# Side-chain swaps in a minibinder against a Spy/CpxP family chaperone

The target was a Spy/CpxP family protein refolding chaperone from a Hyphomicrobiales bacterium.

Target sequence: MIEHVQHSGEKRWHGPRRAMSAEDRAAFLDARIAGVKAGLQLSAEQEKLWGPVESTVRDLGKKWGDRFAARREEWQKRREAMKDNKEPPAIDHVDRLRKRADNLAERAADMKRFADAAQPLYATLDEGQKRRLQTLIGHRRSGMMHRWHNRDRDDGPRRG

Starting binder: PDEAEEFFEYLRTEDPDGYEMLRFMIMMFSMLMGFEPEGDPENPTPEALIDFLRFLLEEMFGV

This is the structural model for those sequences.
């Protein structure tokens, strides 16, 4: 009897009980988007330009999530088929190349759609807002907004 | 291994388009939605990608 005791080290969060609904996913994405907005500290005039950014990010996030979920479903079907020793389908290499090209073109178009939606707002940002944006959107959490301690090295387990 | 590690290995070895989609998504979620991966989201390590995939499975797909 061993490890199925489930060492309680699992996350305290939420053992997943069921798939999130589309409404729950939308709310989750809205909360993340709101956090980025809050960090930019937009003026009243800039706030008028945020709507298109927010709606575009929401649409794209949902689209990408749905597409990736569909890919996970295909993987699960293959995984189950392998348990039954079924032969995998032959690969049509021309079709695969064409699908990959379509997917690449779609991702490029999505990036342009976001850039077009964001450009009016971005053109109004001052240097401080641009620096905060860079910090918010993909650098280390402890980038330049971190406190001056590199790391609190307390290490200190005991000196002694 | 957990589902995220197993799915990651499949993407990496058997589904290059899906692997490219995962790399695209970690970059875009960091840029657009404040997801904070360890390291550089434009050049993620395998560990960062597995963590992001675990985040997707738990937070967006409810697994």
């Amino acid at each position: 009897m061993i490890e199925h005791v489930q060492h309680s080290g699992e996350k305290r969060w939420h053992g997943p009980r069921r798939a999130m609904s589309a409404e729950d996913r939308a709310a989750f994405l809205d909360a993340r988007i709101a956090g980025v907005k809050a960090g930019l500290q937009l003026s009243a005039e800039q706030e008028k330009l945020w709507g298109p950014v927010e709606s575009t990010v929401r649409d794209l996030g949902k689209k990408w999530g749905d597409r990736f979920a569909a890919r996970r479903e295909e993987w699960q079907k293959r995984r189950e088929a392998m348990k039954d020793n079924k032969e995998p389908p032959a690969i049509d290499h021309v079709d695969r190349l064409r699908k990959r090209a379509d997917n690449l073109a779609e991702r490029a178009a999505d990036m342009k759609r976001f850039a077009d939606a964001a450009q009016p707002l971005y053109a109004t940002l001052d240097e401080g807002q641009k620096r905060r944006l860079q910090t918010l959107i993909g650098h280390r959490r402890s980038g330049m907004m971190h406190r001056w301690h590199n790391r609190d090295r307390d290490d200190g387990p005991r000196r002694g | 291994p957990d589902e995220a590690e197993e799915f990651f290995e499949y993407l990496r070895t058997e589904d290059p388009d899906g692997y490219e989609m995962l790399r695209f998504m970690i970059m875009m979620f960091s840029m657009l939605m404040g997801f904070e991966p360890e390291g550089d989201p434009e050049n993620p390590t395998p560990e960062a990608l597995i963590d992001f995939l675990r985040f997707l499975l738990e937070e967006m797909f409810g697994v």

All structures and binding outcomes here were predicted by computation, and none was measured.

## Trial 1: L11D and M21D

The L11D/M21D pair was a predicted winner for binding. Binder L11, in helix 1, had rested on target F68, and binder M21, in helix 2, on target W64 and F68. In a shifted pose, the new D11 formed a salt bridge with target R71, and D21 with target R67 and R107. Acids plausibly suited the arginines bordering this aromatic patch, although neither swap was tested alone. This design became the parent.

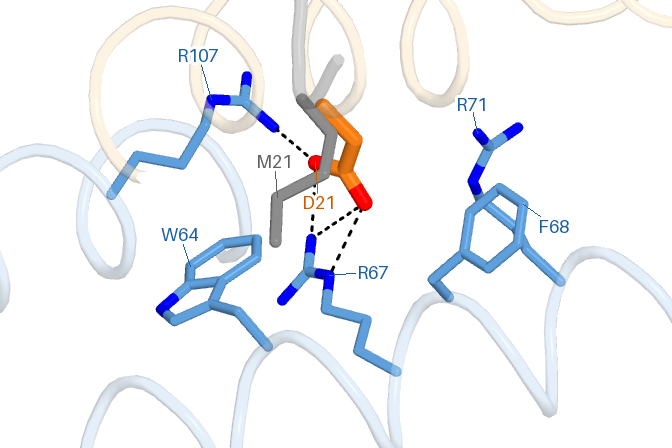
M21D near target W64, R67, F68 and R107, with the old side chain gray, the new one orange and target residues blue. The close-ups each come from a single predicted structure, whose polar contacts are dashed; the discussion ignores those that don't recur across predictions.

## Trial 2: D17N and M31R

Carrying D17N and M31R, the design was predicted to bind far more weakly than the parent. In binder helix 2, D17 had hydrogen-bonded to target N103 and paired with target R107, whereas neutral N17 only lay against target R100. Binder M31 had contacted target F114 and hydrogen-bonded through its backbone to target R32, but R31 merely grazed target I137 as the pose moved. Either loss could have contributed, and the parent was kept.

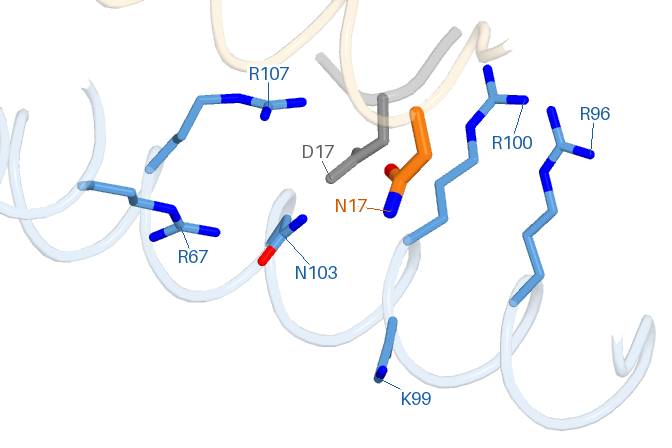
D17N near target R100, N103 and R107.

## Trial 3: D17N and E58K

According to the prediction, the D17N/E58K variant bound far worse than the parent. It had no reliable pose. Binder E58, in helix 3, had lacked a steady target contact, so suspicion fell on binder D17 and its salt bridge. However, both swaps made the binder less negative, which may have suited the arginine-rich target poorly. Both were dropped.

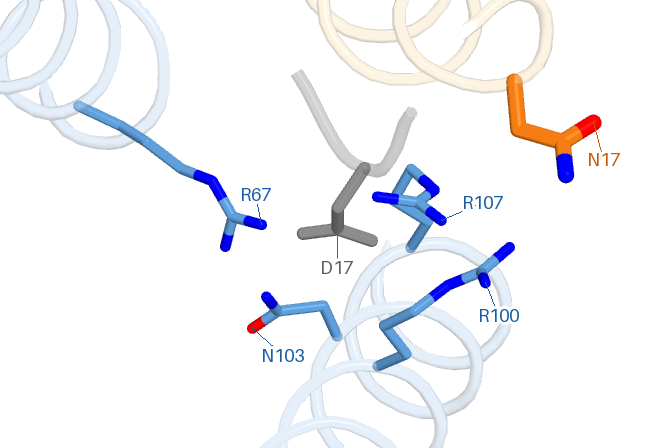
D17N, laid onto the parent's pose, near target R100, N103 and R107.

## Trial 4: D17N, M31R and M33L

The D17N/M31R/M33L mutant was expected to bind far less avidly than the parent. Besides altering binder positions 17 and 31 again, it replaced binder M33, a helix 2 residue that had leaned on target F28 and L29. No convincing complex emerged to show which swap mattered, and the parent stood.

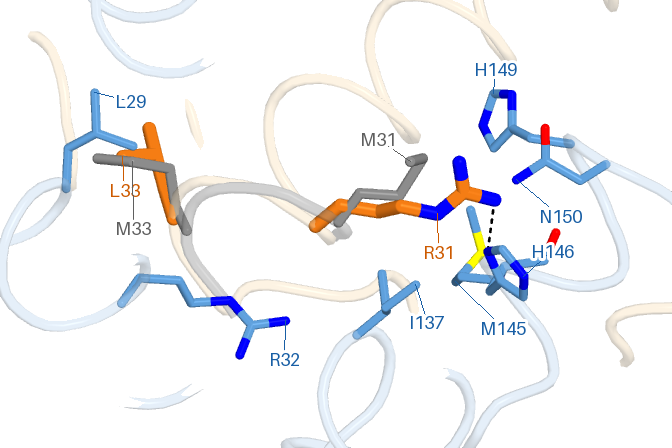
M31R and M33L near target L29, R32 and I137.

## Trial 5: E20Q and M31R

The E20Q/M31R pair was a predicted loser by a wide margin. Binder position 20, in helix 2, only brushed target R107 as either glutamate or glutamine. R31 again gave up the methionine's contacts for a glancing one with target I137, and in the altered pose binder D17 lost target N103. Those losses or the reduced negative charge may have been responsible. Neither swap was kept.

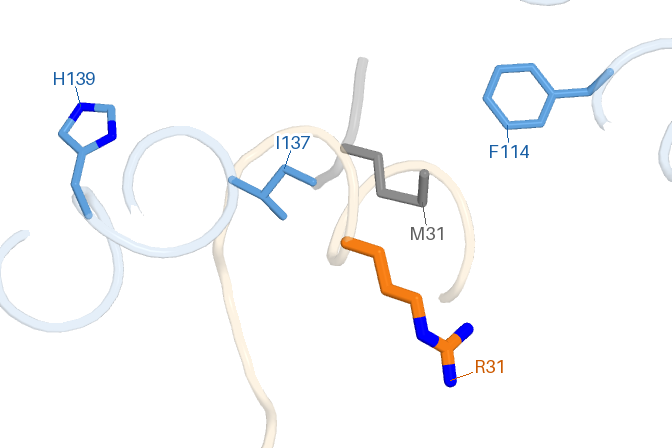
M31R near target F114, I137 and H139.

## Trial 6: M31R, M33L and E59M

With M31R, M33L and E59M, the design was predicted to be a stronger binder than the parent. This time binder R31 kept the backbone hydrogen bond to target R32, lay along target I137, G138 and H139, and hydrogen-bonded to the G138 backbone. Arginine's length and polar tip plausibly suited that stretch. Binder L33 barely reached target R32, and position 59, in helix 3, only skimmed target M20 before and after.

The pose shifted, bringing binder M28 onto target M111 and F114 and binder F29 onto target L60, while binder D15 and D17 lost their salt bridges. Given the earlier M31R results, the arginine's fit apparently depended on the accompanying swaps. All three were carried into the new parent.

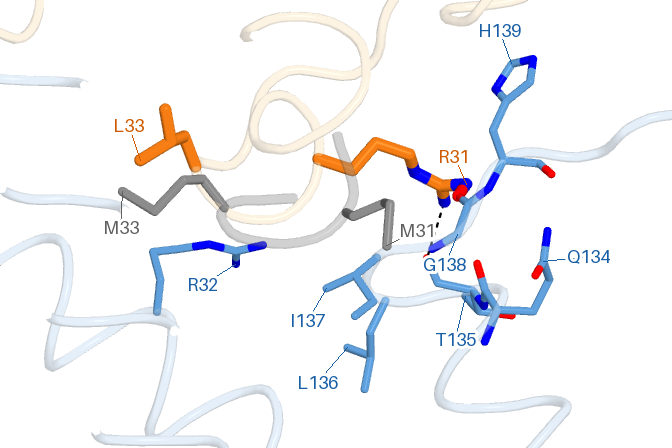
M31R and M33L, with the old binder laid onto the new pose, near target R32, I137, G138 and H139.

## Trial 7: F29R and M60L

By prediction, the F29R/M60L variant bound far worse than the parent. Binder F29, in helix 2, had sat on target L60 and W64. Binder M60, in helix 3, had contacted target R25, G65 and F68 and shared a backbone hydrogen bond with target M20. The variant had no dependable pose, perhaps because of a charge on a hydrophobic patch or leucine's shorter reach. It was set aside.

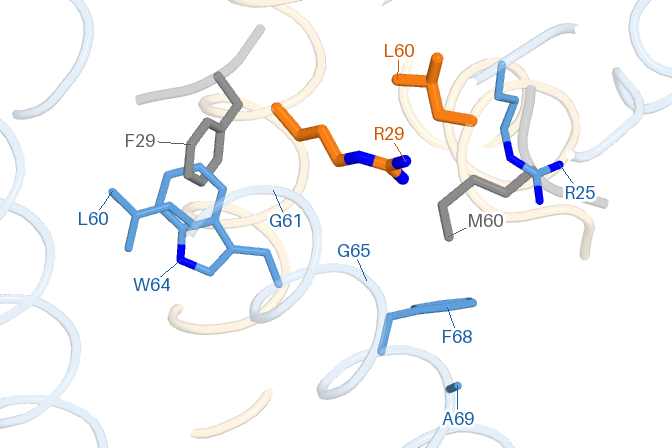
M60L and F29R near target R25, L60, W64, G65 and F68.

## Trial 8: F7H and F61Y

The F7H/F61Y mutant was expected to bind much less avidly than the parent. Binder F7, in helix 1, had nestled among target F68, R71, R72 and W75, and binder F61, in helix 3, among target A19, F68, A69 and R72. Both replacement rings were more polar, a likely handicap around target F68, but no trustworthy pose was available to check this. The parent remained.

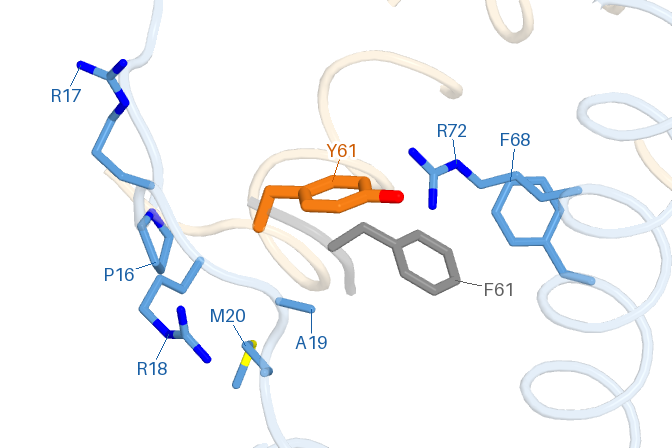
F61Y, laid onto the parent's pose, near target A19, F68 and R72.

## Trial 9: E20D and F61L

E20D with F61L was a heavy loser in the prediction. The complex was left uncertain. Binder E20 had hardly met target R107, and aspartate preserved its charge, so the smaller side chain at binder position 61 was the likelier cause. Together with trial 8, this suggested a preference for phenylalanine there. Both swaps were discarded.

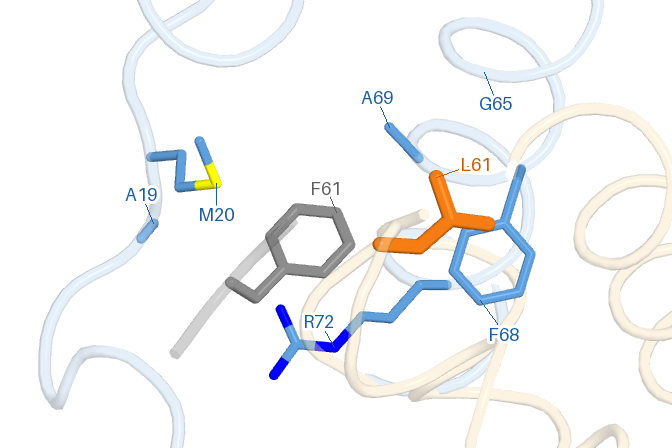
F61L, laid onto the parent's pose, near target F68, A69 and R72.

## Trial 10: F29L, L32I and D40H

Carrying F29L, L32I and D40H, the design was modelled as a weaker binder than the parent. Binder L29 kept target W64 and reached G65 but lost target L60. Binder I32, in helix 2, retained its backbone hydrogen bond and added packing on target V57 and W64. In a binder loop, H40 gave up a faint contact with target H139. The pose also drew binder F7 off target F68, so lost aromatic packing may have outweighed the gains. The parent was retained.

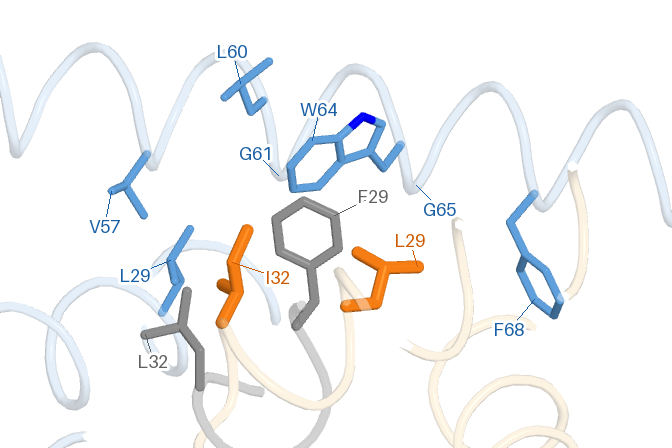
L32I and F29L near target V57, L60, W64 and G65.

## Trial 11: P37H, T45V and M60F

According to the prediction, the P37H/T45V/M60F variant bound far worse than the parent. No clear pose was found. In the binder's loop, P37 had only grazed target H139 and T45 had made no steady contact. A rigid ring may have fitted poorly where flexible binder M60 met target G65 and F68, though losing proline could also have disturbed the loop. None was adopted.

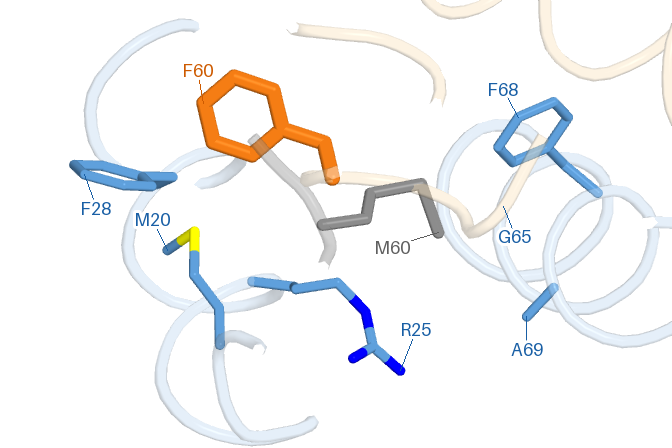
M60F, laid onto the parent's pose, near target R25, G65 and F68.

## Trial 12: D17N and E47N

The D17N/E47N mutant was expected to bind far less avidly than the parent. It lacked a credible pose and was rejected. In this parent, binder D17 merely rested on target R100, and binder E47, in helix 3, had no lasting target contact. Direct contacts therefore explained little, although lost negative charge would fit every trial containing D17N.

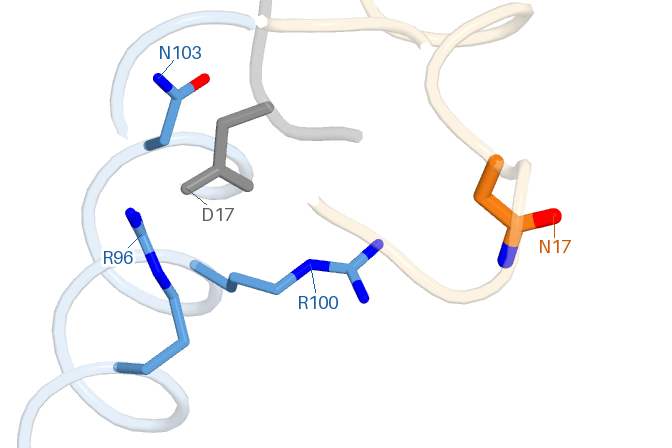
D17N, laid onto the parent's pose, near target R96, R100 and N103.

## Trial 13: F7D, L32D and E58S

The F7D/L32D/E58S combination was a predicted loser by a large margin. Its placement on the target was unresolved. The swaps removed binder F7's aromatic packing, put a charge at binder L32, whose backbone had bonded to target R32, and removed the acid through which binder E58 now paired with target R12. Acids evidently did not suit every position, and the parent stayed.

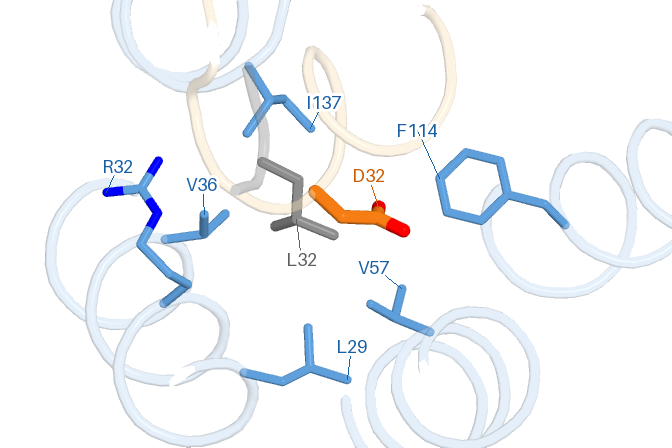
L32D, laid onto the parent's pose, near target R32, V36, V57 and F114.

## Trial 14: R31H and T45S

With R31H and T45S, the design was predicted to bind more weakly than the parent. Binder position 45 had no steady contact either way. The shorter binder H31 only brushed target I137, lacking the hydrogen bonds to target R32 and G138, and the changed pose took binder F29 off target L60 and W64. Losing the arginine was the likelier cause, and neither swap was kept.

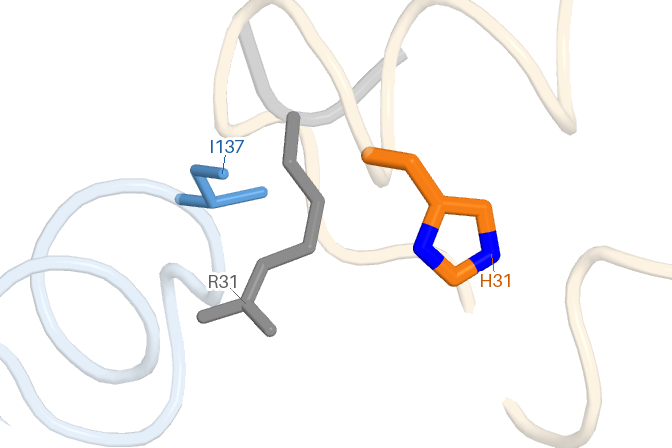
R31H, with the old binder laid onto the new pose, near target I137.

## Trial 15: F24D and M60Q

The prediction had the F24D/M60Q variant binding far worse than the parent. It gave no reliable complex. Binder F24, in helix 2, had covered target W64, R107 and M111. Aspartate could not supply that nonpolar surface, and glutamine made binder position 60 polar beside target F68. Either could have been costly, and both were dropped.

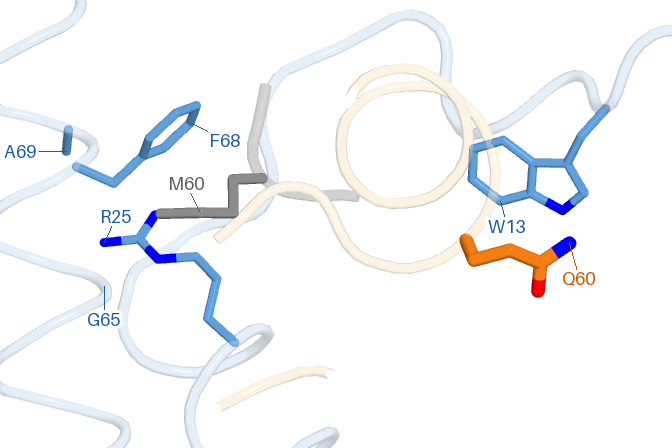
M60Q, laid onto the parent's pose, near target R25, G65 and F68.

## Trial 16: Y10R and G39A

The Y10R/G39A mutant was expected to bind much less avidly than the parent. Its pose was indeterminate. Binder Y10, in helix 1, had lain on target W75 and R78, and the backbone of binder G39 had hydrogen-bonded to target H139. Repulsion from target R78 or strain in the binder's loop could account for the result. The parent was unchanged.

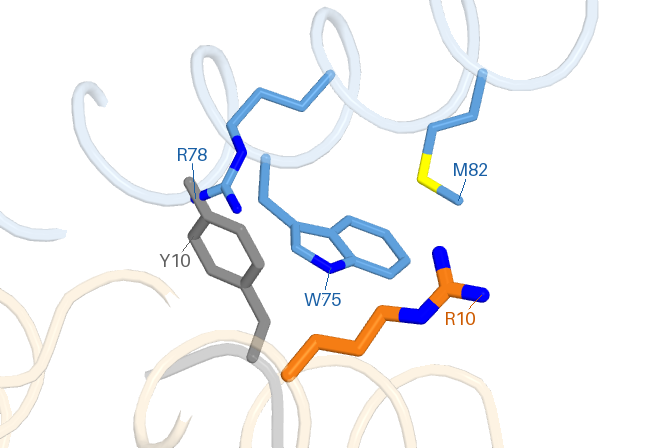
Y10R near target W75, R78 and M82.

## Trial 17: F24W and R31Y

The F24W/R31Y pair was a predicted loser against the parent. Binder W24 kept the phenylalanine's partners, reached target D110 and hydrogen-bonded to the backbone of target R107. Binder Y31, however, only skimmed target F114 and I137, and binder F29 again left target L60 and W64. The resemblance to trial 14 pointed to the missing arginine, which additional salt bridges in the shifted pose apparently did not offset. Neither swap was retained.

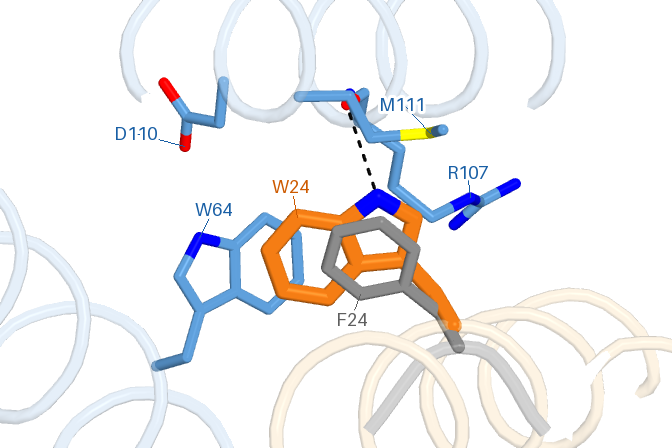
F24W near target W64, R107, D110 and M111.

## The resulting design

The best design came from trial 6 and carried L11D, M21D, M31R, M33L and E59M. It was predicted to bind better than the start, with a confidently modelled interface.

Final binder: PDEAEEFFEYDRTEDPDGYEDLRFMIMMFSRLLGFEPEGDPENPTPEALIDFLRFLLEMMFGV

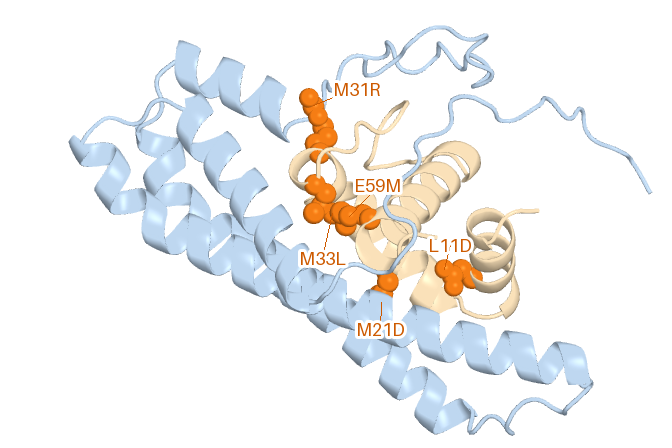
The whole final complex, with the target pale blue, the binder pale orange and side chains that differ from the start as orange spheres.

## What the target wanted from a binder

The predictions favored a hydrophobic core with acids along its edge. Binder F7, M25, L53, L56, L57, M60 and F61 surrounded target F68. Binder F24, M28 and F29 covered the patch formed by target L60, W64, M111 and F114, and binder Y10 lay on target W75. At the edge, binder E3, E6, D11, D21 and E58 paired with target arginines. Arginine was favored over histidine or tyrosine at binder position 31, where it reached the backbone of target G138, but only alongside M33L and E59M.

Predicted binding fell in variants that made the binder's core aromatics smaller, more polar or charged, replaced binder M60, or neutralized binder D17. Every swap was tested in combination, so these preferences were inferences about individual positions.